# Designing a nanobody against 4-vinyl reductase 4VR

The surface covered by the nanobody on 4-vinyl reductase 4VR, from Methanotorris formicicus, combined helical faces, a β-strand, loops and the C-terminal end of the modelled chain. It offered aromatic and aliphatic patches interspersed with acidic side chains.

Target sequence: MSYIAIKKIKEKGSEITLYEIGYEFGKFLKPKNIRELKTFFRKNNLGILEIESRKPFILKVRECAMCGGLEINEPICYFDAGLLAGALECILNKTVVVDEIKCMGQGYDACYFKIGVVNNNPTISEY

Starting nanobody (VHH): QVQLQESGGGLVQAGGSLRLSCAASGRSFSKYNVGWFRQAPGKEREFVATVTGFRLIPVYADFVKGRFTLSRDNAKNMVYLQMNSLKPEDTAVYYCGAAPPGSSFSNENSYKYWGQGTQVTVSS

The two are predicted to dock like this:
């Protein structure tokens, strides 16, 4: 089932999303640090995970397997965004949201994910 | 018919406050990212804030700097934006938008439903 077909089914009212599936998977991986997460991406052919920036916190995935060859006008790597969120929560022990801000499917050189970290107290997440 | 309707805009002095409301009708958006964009004359529509559908986490653009607070009432199908310490540069039309579950929340092209907008004008 293609990624776009799954996305369109989810848009029509699915109970669960690729982001949620990715999130639970990232929590299951329980990586200790970003290096373990990079190794996981490499060994499983998910692409090459790199730290693009620490402030703002941006990760990128080169050679992304999810969206290569697509021609779209919005980011679509929902599973990867969720996976990064779930994994980073394990690494950081904080609530994490992940937003894909640039996608190879849009024509960029990589997929770029902005990382939002939220403390347990009612706070404003940095985005 | 599915509709988003903004309310609560108006004219306010700098330093003042406004509360924007977004009412959804025709369907539930409980799993959608629901939030706010704004557009000043001559500028592109820009992300302000969204409450994620998954885990109901509020996220804010950097320029907000703690001045705005989102809340969401899924039972009433409502999202609220409390805007405090308003500045003249906050003057814009504010749009409520809904993006499908799991999609990007900062990219306007991910938002498939939009309201008509409500004018916010902040005088110096």
């Amino acid at each position: 089932m293609s990624y776009i077909a799954i996305k369109k089914i989810k848009e029509k009212g699915s109970e669960i999303t690729l982001y949620e599936i990715g999130y639970e998977f990232g929590k299951f991986l329980k990586p200790k640090n970003i290096r373990e997460l990079k190794t996981f991406f490499r060994k499983n052919n998910l692409g090459i995970l790199e730290i693009e920036s620490r402030k703002p916190f941006i990760l990128k995935v080169r050679e992304c397997a999810m969206c290569g060859g697509l021609e779209i006008n919005e980011p679509i790597c929902y599973f990867d965004a969720g996976l990064l969120a779930g994994a980073l929560e394990c690494i950081l022990n904080k609530t994490v949201v992940v937003d894909e801000i640039k996608c190879m499917g849009q024509g960029y050189d990589a997929c770029y994910f902005k990382i939002g970290v939220v403390n347990n107290n009612p706070t404003i997440s940095e985005y | 018919q599915v509709q988003l309707q903004e309310s609560g805009g108006g004219l306010v002095q700098a330093g003042g406050s406004l509360r924007l409301s977004c009412a959804a009708s025709g369907r539930s958006f409980s799993k959608y990212n629901v939030g706010w964009f704004r557009q000043a004359p001559g500028k592109e529509r820009e992300f302000v804030a969204t409450v994620t559908g998954f885990r109901l986490i509020p996220v804010y653009a950097d320029f907000v700097k703690g001045r705005f607070t989102l809340s969401r009432d899924n039972a009433k199908n409502m999202v609220y934006l409390q805007m405090n310490s308003l500045k003249p540069e906050d003057t814009a039309v504010y749009y409520c938008g809904a993006a499908p579950p799991g999609s990007s929340f900062s990219n306007e092209n991910s938002y498939k439903y939009w309201g008509q907008g409500t004018q916010v004008t902040v005088s110096s």

Residues are numbered sequentially along each chain, without an antibody numbering scheme. All structures and binding effects here are model predictions, and experiments might show otherwise.

Initially, the binder's CDR2 spanned the target's Y19, E20, Y23, E89, V97 and S125. Its CDR3 lay against target residues including N73, E74, P75, Y78 and D99, while its framework met I124 and Y127. Each trial mutated the running best, beginning with this design.

## Trial 1

P58T/V59M, in CDR2, was predicted to be deleterious and was not kept. Threonine preserved the backbone hydrogen bond to target S125, and methionine reached target V97, G116 and Y127, where valine had made little contact. However, binder S104 and N109 lost their packing against target P75 and N73, which may have outweighed the local gain.

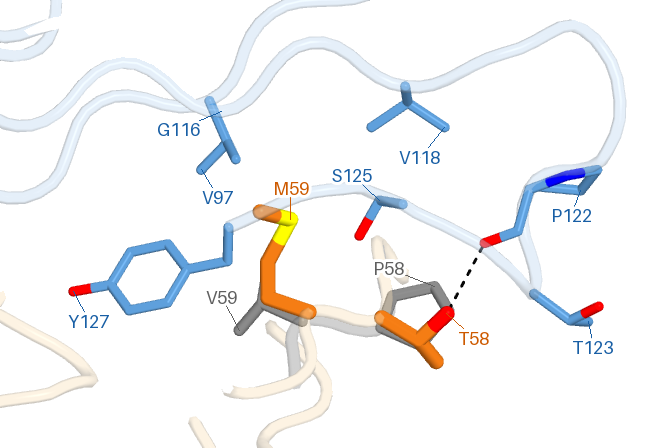
P58T/V59M beside target V97, G116, S125 and Y127, with old side chains gray, new ones orange and target residues blue. Each close-up shows one of several predicted models, with close polar atoms joined by dashes; the text counts only contacts that most of the models share.

## Trial 2

P58W/P101D ranked better and became the running best. Proline 58 had bonded only to target S125, whereas tryptophan paired its backbone with both T123 and S125 and lay against T123 and I124. Replacing proline frees a backbone NH, which plausibly helped this strand-like pairing. In CDR3, D101 retained little of proline's contact with target T17, and the contributions of the two mutations were not separated.

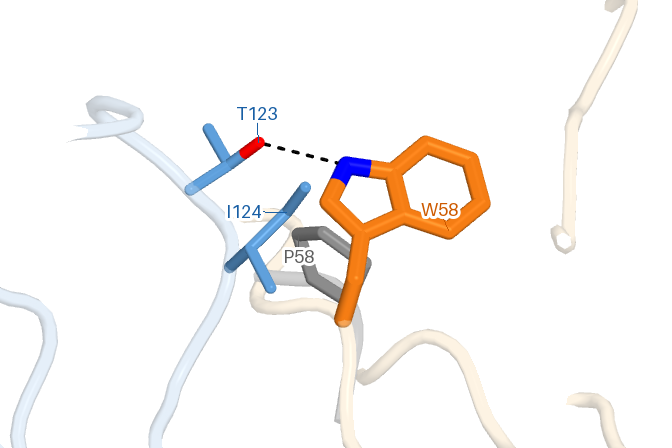
P58W beside target T123 and I124.

## Trial 3

With F54I/G102N, the binder was far less likely to bind, by the model, and the pair was dropped. Binder F54 had covered target Y19, E20 and Y23, but isoleucine missed Y23, perhaps for lack of a broad ring. In CDR3, N102 remained peripheral like the glycine it replaced, while binder S110 lost its hydrogen bond to target E74.

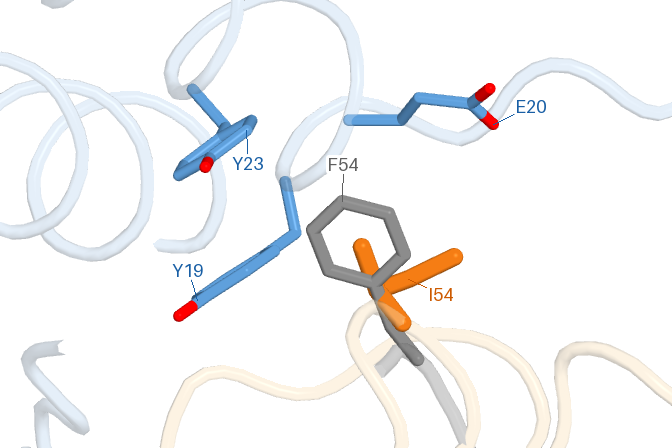
F54I beside target Y19, E20 and Y23.

## Trial 4

I57E/V59I/D101S ranked below the running best. Binder I57 had rested on target T95 and V97; glutamate traded T95 for V118, bringing a charge to a largely nonpolar patch that probably suited it poorly. I59 added contact with target V97, S101 stayed marginal, and binder W58 exchanged packing on target T123 for P122.

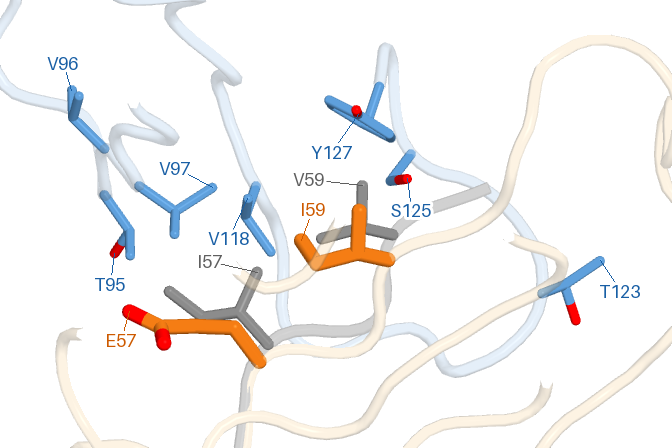
I57E/V59I near target T95, V97, V118 and Y127.

## Trial 5

G102P/S106T, in CDR3, was predicted to be strongly deleterious and was discarded. Binder S106 had hydrogen-bonded to target D99 and Y127, but threonine kept only the bond to D99. P102 made no stable contact, and proline may have restricted a loop that needed glycine's flexibility. The bond between binder S110 and target E74 also disappeared.

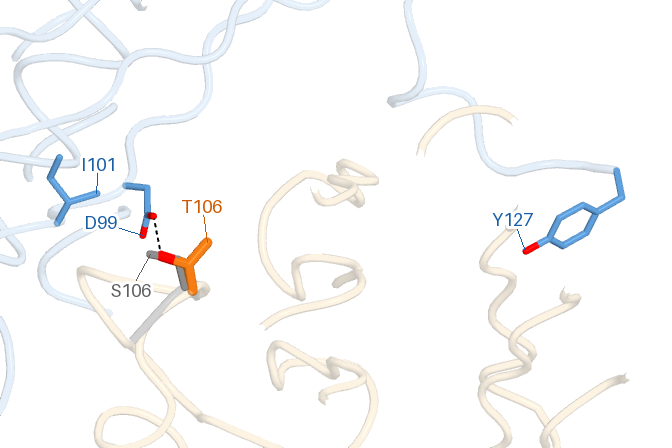
S106T near target D99, I101 and Y127.

## Trial 6

F54H/S103A ranked far worse, leaving the running best unchanged. Histidine still met target Y19, E20 and Y23, and alanine, like serine, met Y78, so the contacts explained little. Histidine's greater polarity may have mattered, as may a new approach of binder D101 to the like-charged target E20.

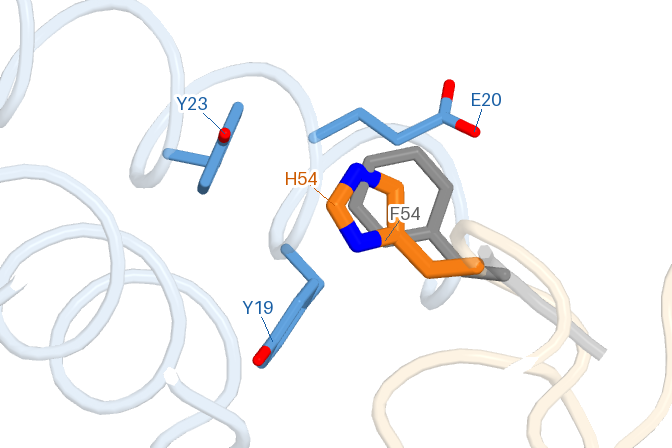
F54H beside target Y19, E20 and Y23.

## Trial 7

The model judged F54Y/R55I/I57Q far less likely to bind, and it was set aside. Of phenylalanine's target partners, tyrosine retained only E20. Isoleucine 55 still touched target Y23 but could reproduce neither arginine's hydrogen bond to it nor the salt bridge to E89. Glutamine 57 left target T95 and V97 for V118. Any of these CDR2 losses could have contributed.

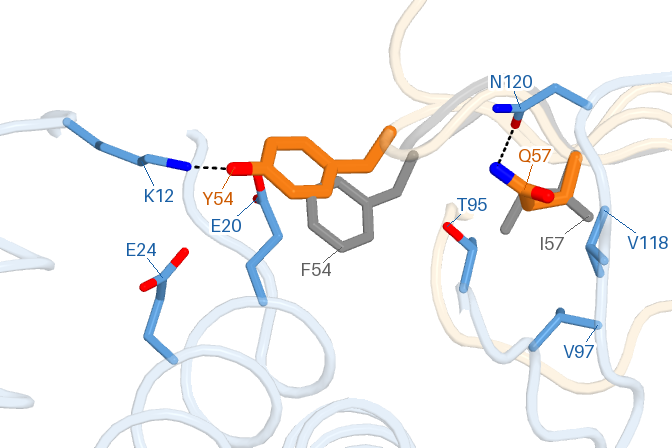
F54Y/I57Q near target E20, T95, V97 and V118.

## Trial 8

I57A/N109D/S110G was rejected after ranking far worse. Alanine only grazed the target T95/V97 patch that isoleucine had covered. In CDR3, the hydrogen bonds from N109 to the target N73 backbone and from S110 to E74 vanished. With contacts weakened in both loops, the binder shifted its pose.

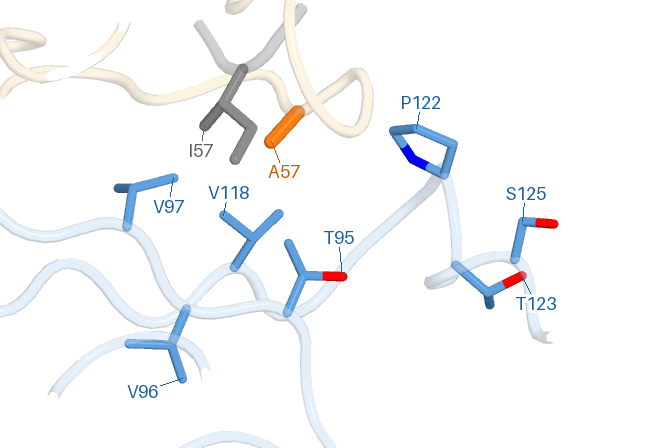
I57A near target T95, V97 and V118.

## Trial 9

D101S/F105N was predicted to be deleterious and was not retained. Binder F105 had lain across target V97, D99 and Y127. Asparagine preserved the contacts with D99, including the backbone hydrogen bond, but lost the other two, suggesting that the ring supplied useful hydrophobic coverage. Position 101 again made only glancing contact.

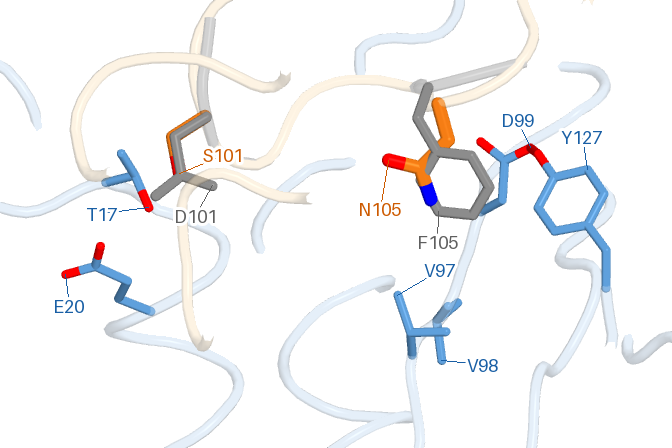
F105N/D101S near target T17, E20, V97, D99 and Y127.

## Trial 10

G102A/N109L also fell below the running best in rank. Leucine has no polar group to replace asparagine's hydrogen bond to the target N73 backbone, and it merely brushed N73 and E74. A102 stayed peripheral, but, as in the earlier variants lacking G102, binder S110 lost its bond to target E74.

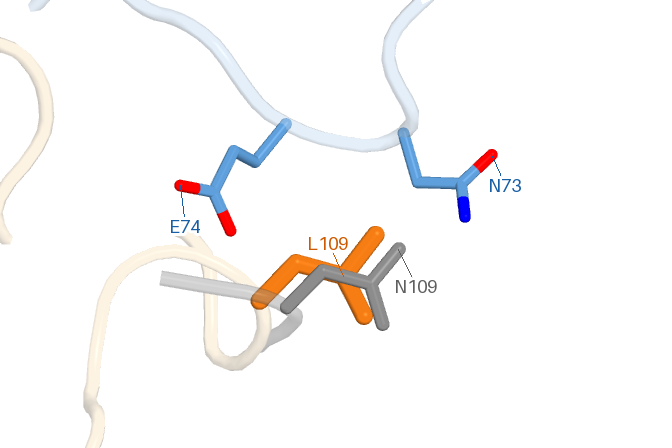
N109L beside target N73 and E74.

## Trial 11

I57V/S103Y/S104F was less likely to bind, by the model, and was not adopted. V57 and Y103 kept their predecessors' target partners. F104 spread over a wider patch, including target I76, Y78 and A81, but gave up serine's hydrogen bonds to D99 and the E100 backbone. The pose shifted, suggesting that the added bulk was hard to accommodate.

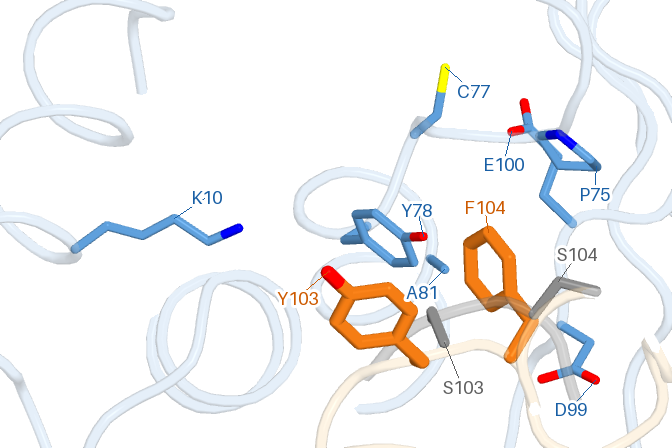
S104F/S103Y near target P75, Y78, A81, D99 and E100.

## Trial 12

I57V/F105K ranked far worse and went no further. Lysine formed a salt bridge with target D99 but lost phenylalanine's contact with Y127, and the shorter V57 no longer rested on target V97. Binder S104 and N107 also lost contact with target P75. The new charge pair apparently could not compensate for the lost packing.

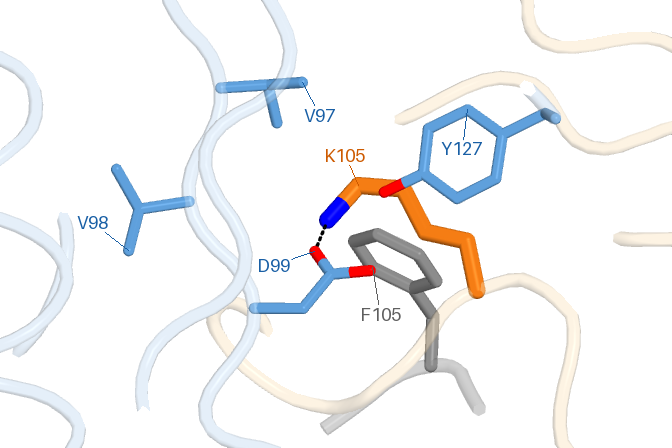
F105K beside target V97, D99 and Y127.

## Trial 13

K31N/W58L/V59A was predicted to be beneficial and replaced the running best. Leucine preserved tryptophan's backbone pairing with target T123 and S125 and its packing against T123 and I124, so the large ring appeared dispensable. Alanine, like valine, touched target Y127. In CDR1, N31 lost lysine's faint contact with target E15. No new contact explained the gain, and no single mutation could be credited.

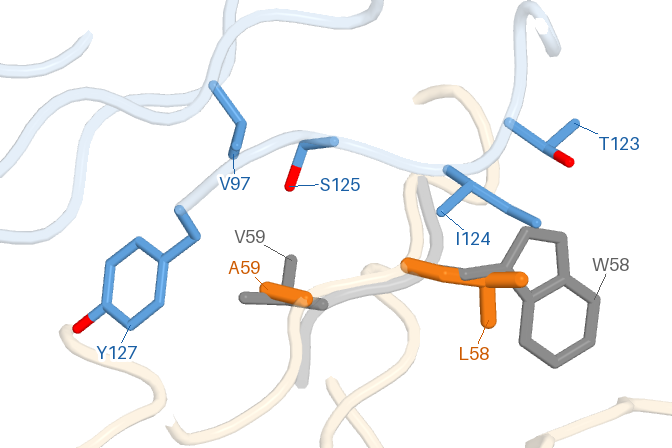
W58L/V59A beside target T123, I124, S125 and Y127.

## Trial 14

L56Y/S110N ranked far below the new running best. In CDR2, Y56 lost leucine's slight contact with target T123, while nearby L58 lost its backbone pairing with T123 and its packing against I124. Asparagine 110 hydrogen-bonded to the target P75 backbone instead of E74. Disruption in either loop could have been responsible.

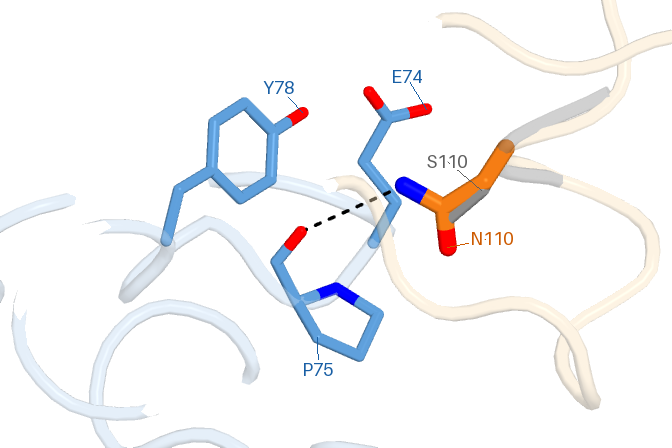
S110N near target E74, P75 and Y78.

## Trial 15

R55K/N107K/S110I was predicted to be deleterious and was left behind. Lysine 55 kept the interactions with target Y23 but lost the salt bridge to E89, so positive charge alone seemed insufficient to replace arginine's longer, forked side chain. K107 moved from target P75 to I101, and I110 touched E74 without serine's hydrogen bond.

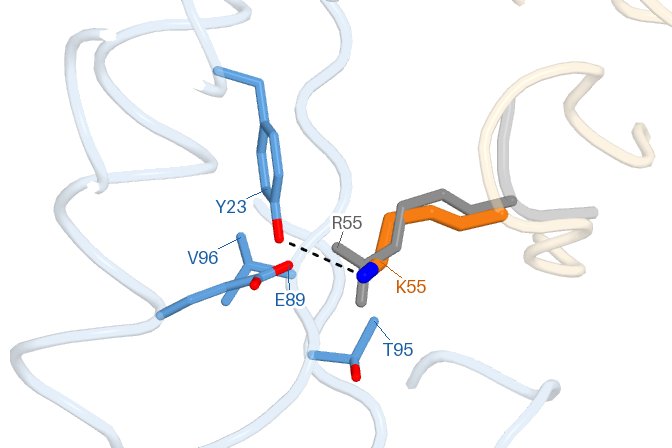
R55K near target Y23 and E89.

## Trial 16

S103R/S106W was far less likely to bind, by the model, and was discarded. The two serines had contacted target Y78 and D99, respectively. The variant could not be placed reliably, so its contacts were unknown, although crowding by two large side chains was a plausible cause.

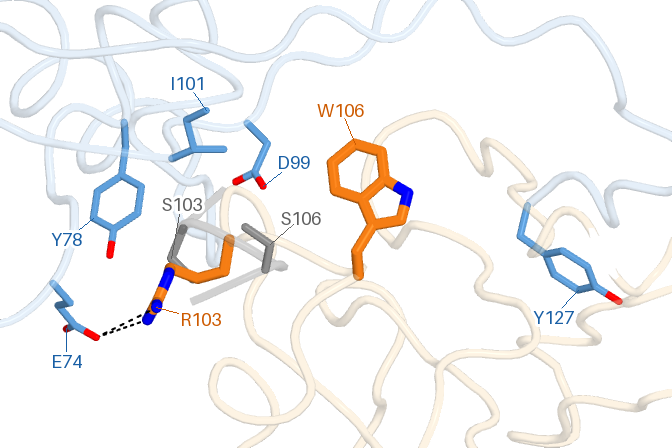
S103R/S106W near target E74, Y78, D99 and Y127.

## Trial 17

L58V/S104D/N107D ranked far worse and was not carried forward. Its binding orientation was also uncertain. Binder S104 and N107 had sat against target P75, with S104 bonding to D99, so aspartates there may have been repelled by the acidic surroundings. Valine may also have disturbed the contacts of L58 with the target's tail.

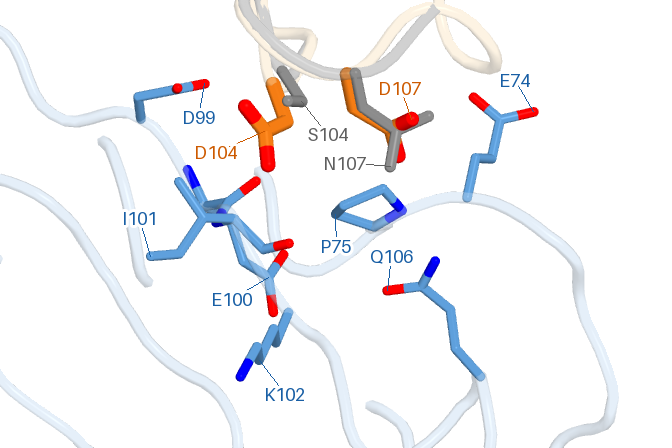
S104D/N107D near target E74, P75, D99 and E100, with the variant superimposed on the earlier design's pose.

## The final design

The overall best came from trial 13 and differed from the start by K31N/P58L/V59A/P101D. It ranked far better than the starting nanobody, and its interface was predicted with confidence.

Final sequence: QVQLQESGGGLVQAGGSLRLSCAASGRSFSNYNVGWFRQAPGKEREFVATVTGFRLILAYADFVKGRFTLSRDNAKNMVYLQMNSLKPEDTAVYYCGAAPDGSSFSNENSYKYWGQGTQVTVSS

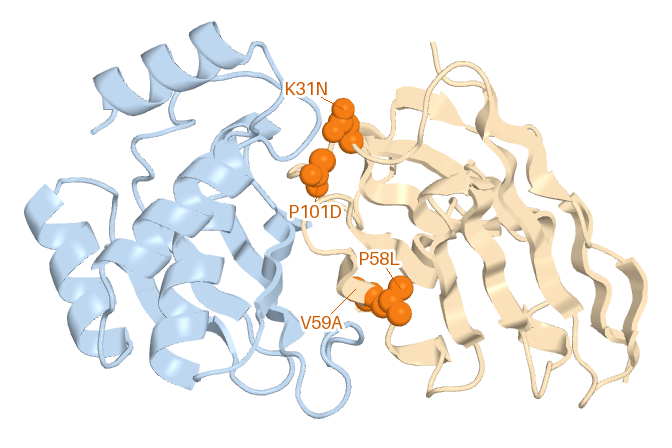
The whole final complex, with the target pale blue, the binder pale orange and side chains that differ from the start as orange spheres.

## What this target wants from a binder

Because mutations were tested in groups, individual preferences remain inferences. In CDR2, the predictions favored phenylalanine at 54 over target Y19, E20 and Y23, arginine at 55 for Y23 and E89, and isoleucine at 57 on T95 and V97. At 58 they favored leucine or tryptophan, with the backbone paired to target T123 and S125, and at 59 a small side chain. Framework F47 and Y60 contacted the same tail but were not varied.

In CDR3, the predictions favored glycine at 102, serines at 103, 104 and 106 around target Y78 and D99, and phenylalanine at 105 across V97 and Y127. Binder N107, N109 and S110 supplied compact polar side chains along the target N73–P75 loop, where the unvaried K112 formed a salt bridge with E74.

The predictions argued against bulk or negative charge near target D99, polar replacements for the binder's hydrophobic contacts, and extra packing gained at the expense of established hydrogen bonds.